User: An asparagine in a target loop takes hydrogen bonds from three residues of my antibody Fv. The target is a DUF302 domain-containing protein from Pseudomonadota.

Target: MRNLILAIILTFGGAMSAMADDIIKVNTNKSVQEALDALEAAVGNAGATVFARVDHAAGAEKVGLTIPANQVLIFGNPALGTPAMQIDPRAGLFLPLKVQAYEDETGQVWLAYEDPKETMDELDEVAKSPVIEKMRGALAKLTSVAAE

Starting design: VH: DVQLQESGPSLVKPSQTLSLTCSVTGDSITSRQWSWIRKFPGNRLEYMGFVTGRGGTDYNPSLKSRISITRDTSKNQYYLDLNSVTTEDTATYYCANRAGTYWGQGTLVTVSA VL: DIVLTQSPATLSVTPGNSVSLSCRASQSVYALVHWYQQKSHESPRLLIKYADIRVSGIPSRFSGSGSGTDFTLSINSVETEDFGMYFCQQVYDEIRTFGGGTKLEIK

A model of the two together, with the target as the first chain:
């Protein structure tokens, strides 16, 4: 339905919004900590590498501010990333991949990520490449496993 | 050792509401997502809908005007209500966690005058 | 709706031989397919999740493969307890759909 959402935005004119149509979300009953732990395990089982894990709520506390639980996992697989950068080196701006787990205002936890097809759509030859669908499939599988 | 068990009537008359209960033991229903699935004569499976551990629901569009899935966390149970049944709703009804790892035994419900 | 077409509808096999069961989706579902076994008078049993992840406790003779639209469940050296129905399920949509099933029977 993401393409339908984009079409609706275009037909409604200036109502625009800051809707992040290129953000895909998967709900989970896990906590943010548990969801990112499960994601980290799924990334390792898929043979990919975790580069970093960011705890935004812990970062907020260091500056005297408070936000609900919010963490990001940054990970990659050269088998996917390198072909994209061989096509267009600017693909490196959007890699490695990342997935967020966050708690919304109702207490529902989500895994969220940017759709690579939308974020790299300006890179014409990358956007046409089968590597984009492989990245989309990896993100869909990893987030589904982690959310379960 | 999560276990699920369906309970409810085995016979329902056309136009009535089919009401089933799934009793869950071995885990809290708030920790998982839970589905209702039915199997028609002829081995066709249909996913009816689910409820999350926080009470959110979504339903098969083909059933959306007739189906309700609810829960009672104090009893550790979730429920199926299917309104206005016809003979085409005759099936074996299963409760299952959404991941598909735990299933009830199934209960045959016949819709007949 | 995402339609899953399973083939063949019936597959006759002598125990000890290997088989492959096909599931084809009407659109890409990436790797978001599960496989179930259902024997007579039993509930469905999850065998494979997310196309290729064997569930704990499932014998290693069961394996899954595929992505996009074409998926395969393979059973190496079929045993007599393997006869029954096999269903694929897409888990790409929130409202899942099942294939029509393949009956695995003794030849």
């Amino acid at each position: 339905m993401r393409n339908l959402i984009l079409a609706i935005i275009l037909t409604f004119g200036g109502a625009m919004s800051a809707m992040a149509d290129d953000i895909i979300k998967v709900n989970t009953n896990k906590s943010v900590q548990e969801a990112l732990d499960a994601l980290e395990a799924a990334v390792g089982n898929a043979g990919a590498t975790v580069f970093a894990r960011v705890d935004h709520a812990a970062g907020a506390e260091k500056v005297g501010l408070t936000i609900p639980a919010n963490q990001v996992l940054i990970f990659g697989n050269p088998a996917l990333g390198t072909p994209a950068m061989q096509i267009d080196p600017r693909a490196g701006l959007f890699l490695p991949l990342k997935v967020q787990a966050y708690e919304d205002e109702t207490g529902q936890v989500w895994l969220a990520y940017e759709d690579p097809k939308e974020t790299m759509d300006e890179l014409d030859e990358v956007a046409k490449s089968p590597v984009i669908e492989k990245m989309r499939g990896a993100l869909a599988k990893l987030t589904s496993v982690a959310a379960e | 050792d999560v276990q699920l068990q369906e309970s409810g009537p085995s016979l329902v008359k056309p136009s009535q509401t089919l009401s089933l209960t799934c009793s869950v033991t071995g885990d809290s229903i708030t920790s998982r997502q839970w589905s209702w699935i039915r199997k028609f004569p002829g081995n066709r499976l249909e996913y009816m809908g689910f409820v999350t551990g926080r009470g959110g629901t979504d339903y098969n569009p083909s059933l959306k005007s007739r189906i309700s899935i609810t829960r009672d966390t104090s009893k550790n149970q979730y429920y199926l209500d299917l309104n206005s049944v016809t003979t085409e709703d005759t099936a074996t009804y299963y409760c299952a966690n959404r991941a598909g790892t735990y299933w009830g035994q199934g209960t045959l419900v016949t819709v007949s005058a | 709706d995402i339609v899953l077409t399973q083939s063949p509808a019936t597959l006759s096999v002598t125990p000890g031989n290997s088989v492959s069961l096909s599931c084809r989706a009407s659109q890409s579902v990436y790797a978001l397919v599960h496989w179930y076994q259902q024997k007579s008078h039993e509930s469905p049993r999850l065998l494979i999740k997310y196309a290729d992840i064997r569930v704990s406790g499932i014998p290693s003779r069961f394996s899954g493969s595929g992505s996009g639209t074409d998926f395969t469940l393979s059973i190496n050296s079929v045993e007599t307890e393997d006869f029954g129905m096999y269903f694929c399920q897409q888990v790409y949509d929130e409202i899942r759909t099942f294939g029509g099933g393949t009956k695995l029977e003794i030849k």

What holds them together?

Model: All structures here are computed, and each binding change reflects how a model rates the predicted interface, with nothing measured. Numbering is sequential along each chain, and antibody residues are labelled heavy or light.

That asparagine, target Asn29, bonds to heavy Gln33 and the backbones of heavy Thr30 and Arg32. Light Tyr30, Leu32 and Tyr50 lie along a target helix, while light Asp52 and Lys49 form salt bridges with target Lys141 and Glu148, respectively.

User: What happens with heavy p.Ser31Gln plus light p.Tyr30Lys and p.Tyr50Trp?

Model: This variant ranks far worse than the start. Light Tyr30 in CDR-L1 normally hydrogen-bonds to target Glu133 and Arg136, and light Tyr50 in CDR-L2 covers target Lys141, Ser144, Val145 and Glu148. Heavy Ser31 only grazes target Asn29. The variant cannot be placed reliably, so blaming the lost tyrosines is an inference.

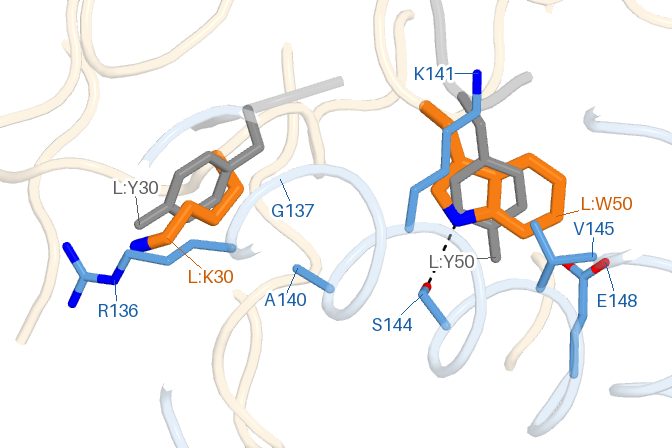
Light p.Tyr50Trp and p.Tyr30Lys near target Arg136, Lys141 and Glu148, with old side chains gray, new ones orange and target residues blue. Only one of the repeated predictions is pictured each time, with dashes for its possible hydrogen bonds; a bond that most other predictions lack is treated as absent in the text.

User: And heavy p.Gly53Asn with light p.Glu94Asn?

Model: The pair is predicted to be neutral, so the start stays. Heavy Asn53 in CDR-H2 rests against target Asn29, while light position 94 loses a faint contact with target Asn27. Target Asn29 gains a hydrogen bond from heavy Ser31 but loses those from heavy Thr30 and Gln33, and light Tyr30 releases target Glu133. Gains and losses may cancel.

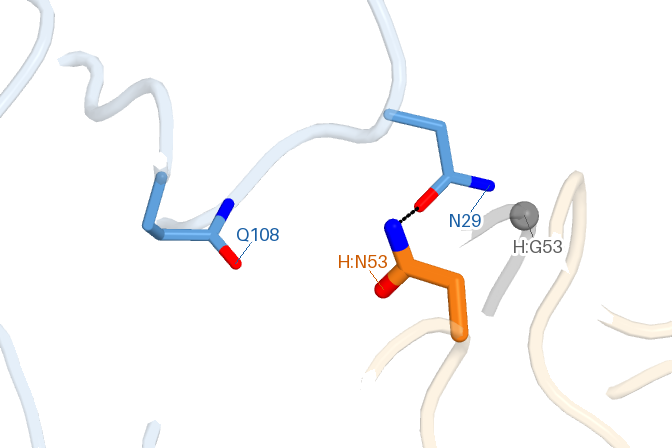
Heavy p.Gly53Asn beside target Asn29 and Gln108.

User: What about heavy p.Gly56Leu and p.Ala99Pro?

Model: This is a better predicted binder and becomes the best design so far. Heavy Leu56 in CDR-H2 reaches target Trp110, where glycine makes no lasting contact. Heavy Pro99 in CDR-H3 meets target Glu148 as alanine does. New hydrophobic packing is a plausible cause, though proline may also stiffen its loop.

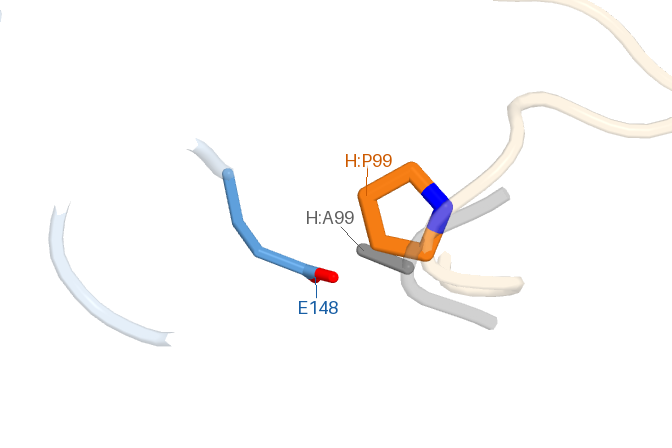
Heavy p.Ala99Pro beside target Glu148.

User: On that design, how do light p.Tyr30Lys and p.Tyr50Trp fare?

Model: They are predicted to be very harmful, even with heavy Ser31 intact. No dependable pose emerges. Lysine may be repelled by target Arg136, and tryptophan may not reproduce the hydrogen bonds from light Tyr50 to target Glu148 and the Ser144 backbone.

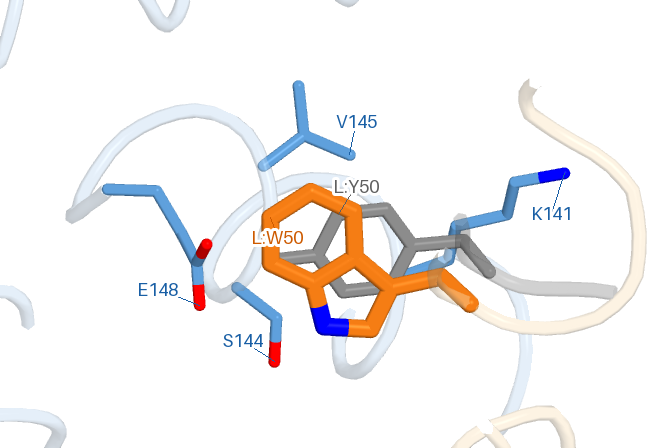
Light p.Tyr50Trp, overlaid on the earlier design's pose, near target Lys141, Ser144, Val145 and Glu148.

User: What do heavy p.Gln33His and p.Pro99Lys do?

Model: The variant scores far below the best design so far. It replaces a CDR-H1 amide that hydrogen-bonds to target Asn27 and Asn29, and a compact ring against target Glu148. Lysine could in principle pair with that glutamate, but the modelled complex is too uncertain to show new contacts.

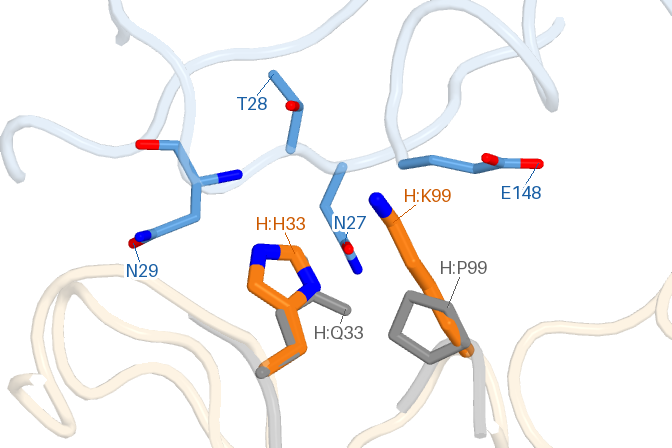
Heavy p.Gln33His and p.Pro99Lys with target Asn27, Asn29 and Glu148.

User: And light p.Ala31Tyr with p.Asp52Asn?

Model: These are expected to hurt badly, and the pose is unresolved. Asparagine lacks the charge behind the salt bridge from light Asp52 to target Lys141. Tyrosine may also crowd that lysine, which light Ala31 only brushes.

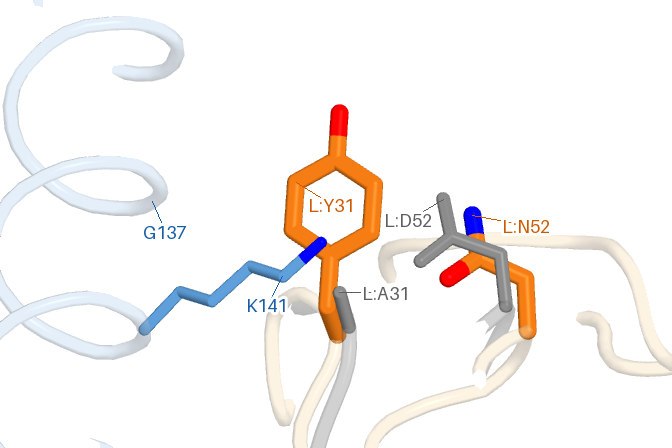
Light p.Ala31Tyr and p.Asp52Asn near target Gly137 and Lys141.

User: How about heavy p.Ser31Ala and p.Arg54Met with light p.Ile53Val?

Model: That gives a poorer predicted binder. Heavy Met54 still lies against target Gly107 and Gln108 but lacks arginine's hydrogen bond to the Gly107 backbone. Heavy position 31 still skims target Asn29, and light position 53 loses its slight touch on target Lys141. The salt bridge to that lysine also goes, along with contacts to target Ser144 and Glu148, so the cost may be spread out.

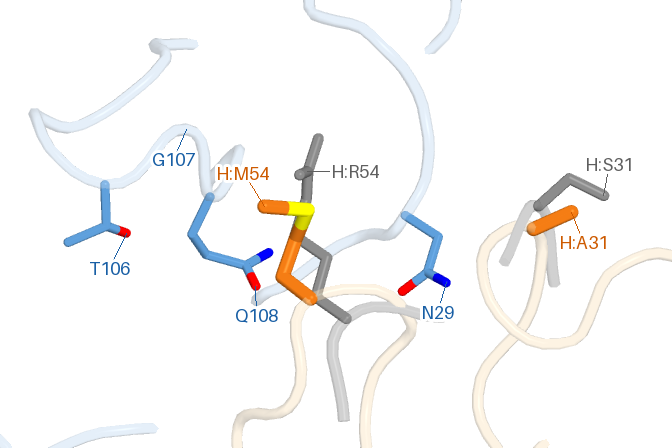
Heavy p.Arg54Met and p.Ser31Ala with target Asn29, Gly107 and Gln108.

User: What comes of heavy p.Thr52Val and light p.Tyr30Trp?

Model: The variant ranks better, and both mutations carry forward. Light Trp30 keeps a hydrogen bond to target Glu133, drops the one to Arg136, and covers Ala140 as well as Arg136 and Gly137. The broader ring probably suits the flat patch that glycine and alanine leave on the helix. Heavy Val52 stays as peripheral as threonine, but the pose moves, so either mutation may contribute.

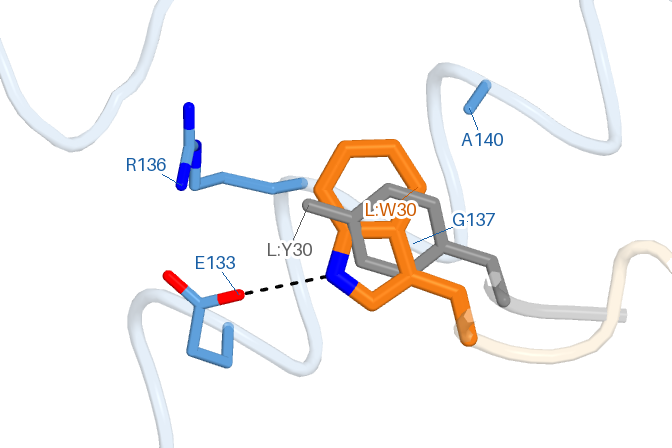
Light p.Tyr30Trp against target Glu133, Arg136, Gly137 and Ala140.

User: And heavy p.Gln33Ala and p.Arg54Val with light p.Val29Ile?

Model: This is a much poorer predicted binder. Heavy Gln33 and Arg54 touch the target only lightly at this stage. In the variant, heavy Ala33 grazes target Asn29, heavy Val54 leans on target Gln108, and light position 29 stays off the interface. The antibody shifts, but these contacts do not explain the drop.

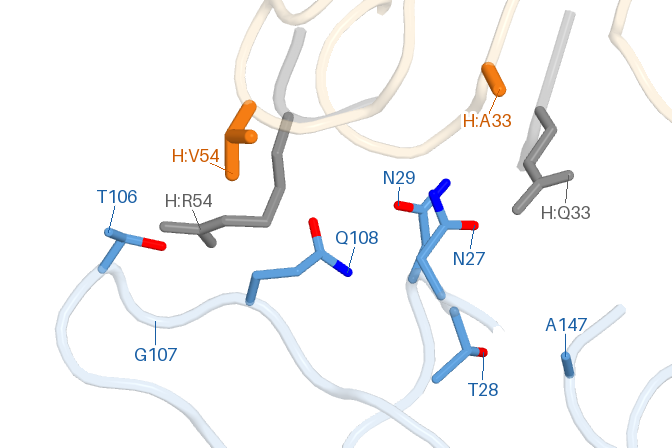
Heavy p.Arg54Val and p.Gln33Ala near target Asn27, Asn29 and Gln108.

User: What about light p.Tyr50Phe, p.Tyr92Ile and p.Arg96Tyr?

Model: Together they rank far worse. Light Phe50 covers the same residues as tyrosine but, with no hydroxyl, loses the hydrogen bond to target Glu148. Its backbone bond to target Lys141 also disappears as the pose changes. The hydroxyl may matter, though the two CDR-L3 positions, without steady target contact before or after, could act indirectly.

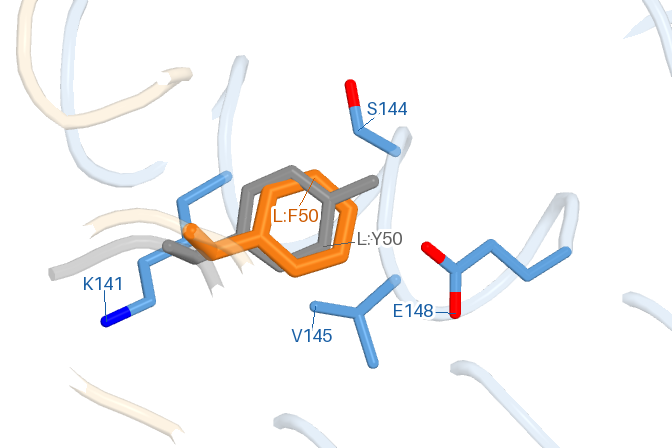
Light p.Tyr50Phe with target Lys141, Ser144, Val145 and Glu148.

User: How do heavy p.Thr30Ala and p.Ser31Asn do?

Model: They are predicted to be strongly harmful. Heavy Ala30 keeps the backbone bond to target Asn29, and heavy position 31 still just brushes it. However, the antibody moves and heavy Gly53 loses its own backbone bond to that asparagine. The original side chains may help position the loops around it.

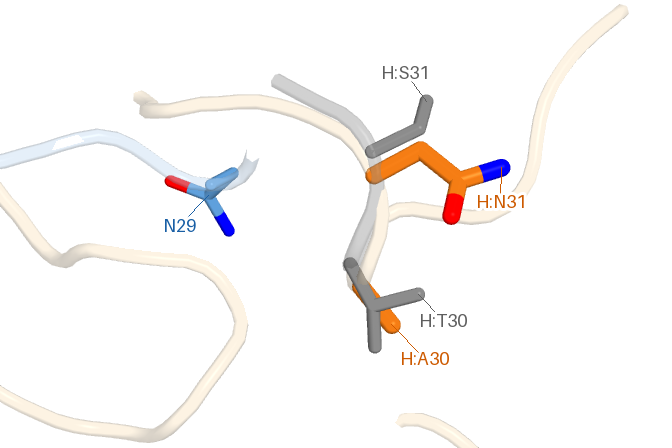
Heavy p.Thr30Ala and p.Ser31Asn beside target Asn29.

User: Suppose heavy p.Gln33Ala and p.Arg54Val come with light p.Tyr92Arg instead?

Model: That variant scores above the best design so far and replaces it. In a shifted pose, heavy Val54 sits against target Gly107 and Gln108 and bonds to Gln108 through its backbone. Heavy Phe50 and Val52 gain packing on target Asn27, while heavy Ala33 grazes Asn29. Light Arg92, replacing a tyrosine with no steady contact, approaches target Arg136, where like charges should repel. The same heavy mutations rank far worse alongside light p.Val29Ile, so the light chain context matters, though the contacts do not show why.

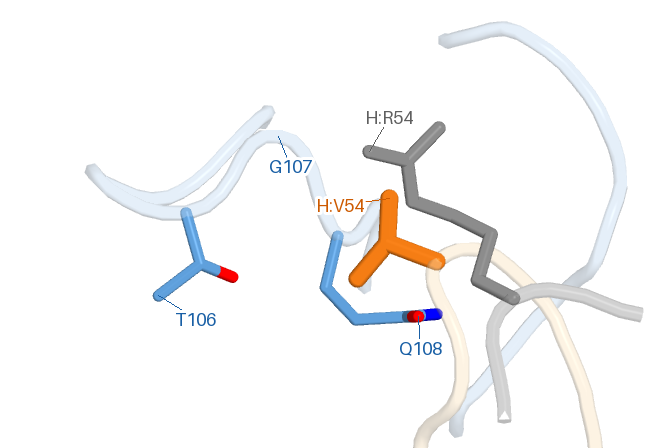
Heavy p.Arg54Val beside target Thr106, Gly107 and Gln108.

User: And light p.Leu32Tyr with p.Asp52Tyr?

Model: The pair is expected to hurt severely, and no trustworthy pose results. Light Leu32 normally fits against target Ala140 and Lys141, where tyrosine may be too large. Replacing light Asp52 also removes that lysine's charged partner.

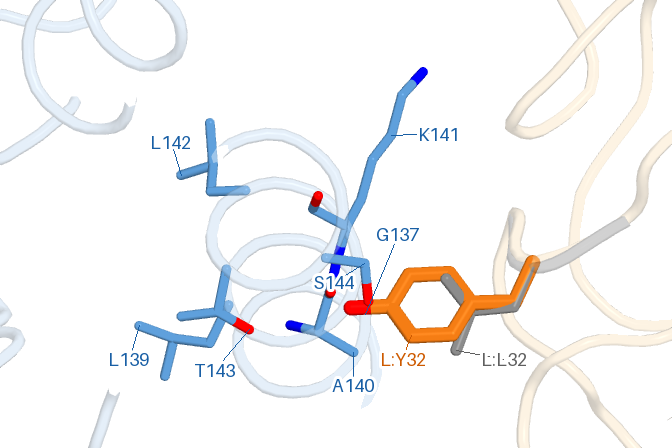
Light p.Leu32Tyr, overlaid on the earlier design's pose, near target Ala140, Lys141 and Ser144.

User: What about heavy p.Val52Tyr with light p.Asp52Glu?

Model: This combination is predicted to be helpful and is kept. Heavy Tyr52 spans target Asn27 and Gln108, whereas valine meets Asn27 and Asn29. Light Glu52 preserves the salt bridge to target Lys141. A backbone bond to target Asn29 passes from heavy Ser31 to heavy Ala33, and heavy Phe50 and Leu56 leave target Asn27. The ring may cover the strands better, but neither mutation is tested alone.

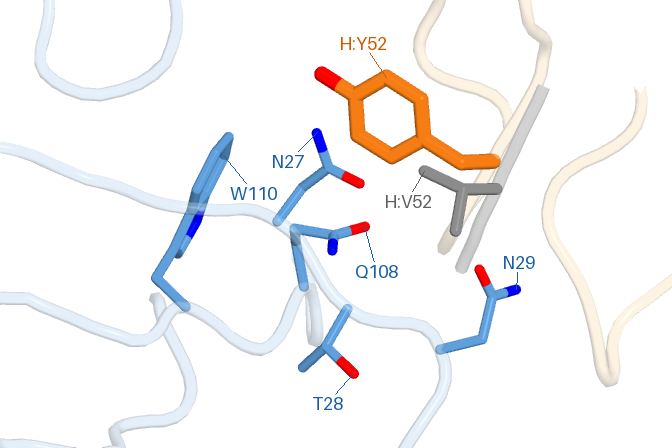
Heavy p.Val52Tyr among target Asn27, Asn29, Gln108 and Trp110.

User: Which design is best overall?

Model: That latest variant, which ranks far better than the start and has a confidently predicted interface. It carries heavy p.Gln33Ala, p.Thr52Tyr, p.Arg54Val, p.Gly56Leu and p.Ala99Pro, with light p.Tyr30Trp, p.Asp52Glu and p.Tyr92Arg.

Final design: VH: DVQLQESGPSLVKPSQTLSLTCSVTGDSITSRAWSWIRKFPGNRLEYMGFVYGVGLTDYNPSLKSRISITRDTSKNQYYLDLNSVTTEDTATYYCANRPGTYWGQGTLVTVSA VL: DIVLTQSPATLSVTPGNSVSLSCRASQSVWALVHWYQQKSHESPRLLIKYAEIRVSGIPSRFSGSGSGTDFTLSINSVETEDFGMYFCQQVRDEIRTFGGGTKLEIK

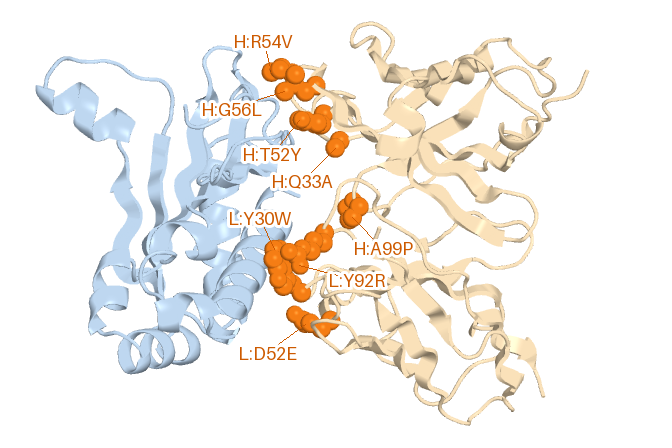
The final complex, with the target pale blue, the antibody pale orange and side chains that differ from the start as orange spheres.

User: So what does this target want from a binder?

Model: The predictions favor surrounding target Asn29 with backbone hydrogen bonds, here from heavy positions 30, 32, 33 and 53. Nearby, they favor an aromatic at heavy 52 and aliphatic side chains at heavy 54 and 56, covering target Asn27, Gly107, Gln108 and Trp110.

Along the helix, they favor a broad aromatic at light 30, leucine at light 32, tyrosine at light 50 and an acid at light 52 facing target Lys141. Light Lys49 and heavy Pro99 meet target Glu148.

They disfavor variants that remove the acid at light 52, replace light Tyr50, add bulk at light 31 or 32, put lysine at light 30 or heavy 99, or change heavy Thr30 and Ser31 together. Because the mutations come in groups, each single-position preference remains an inference.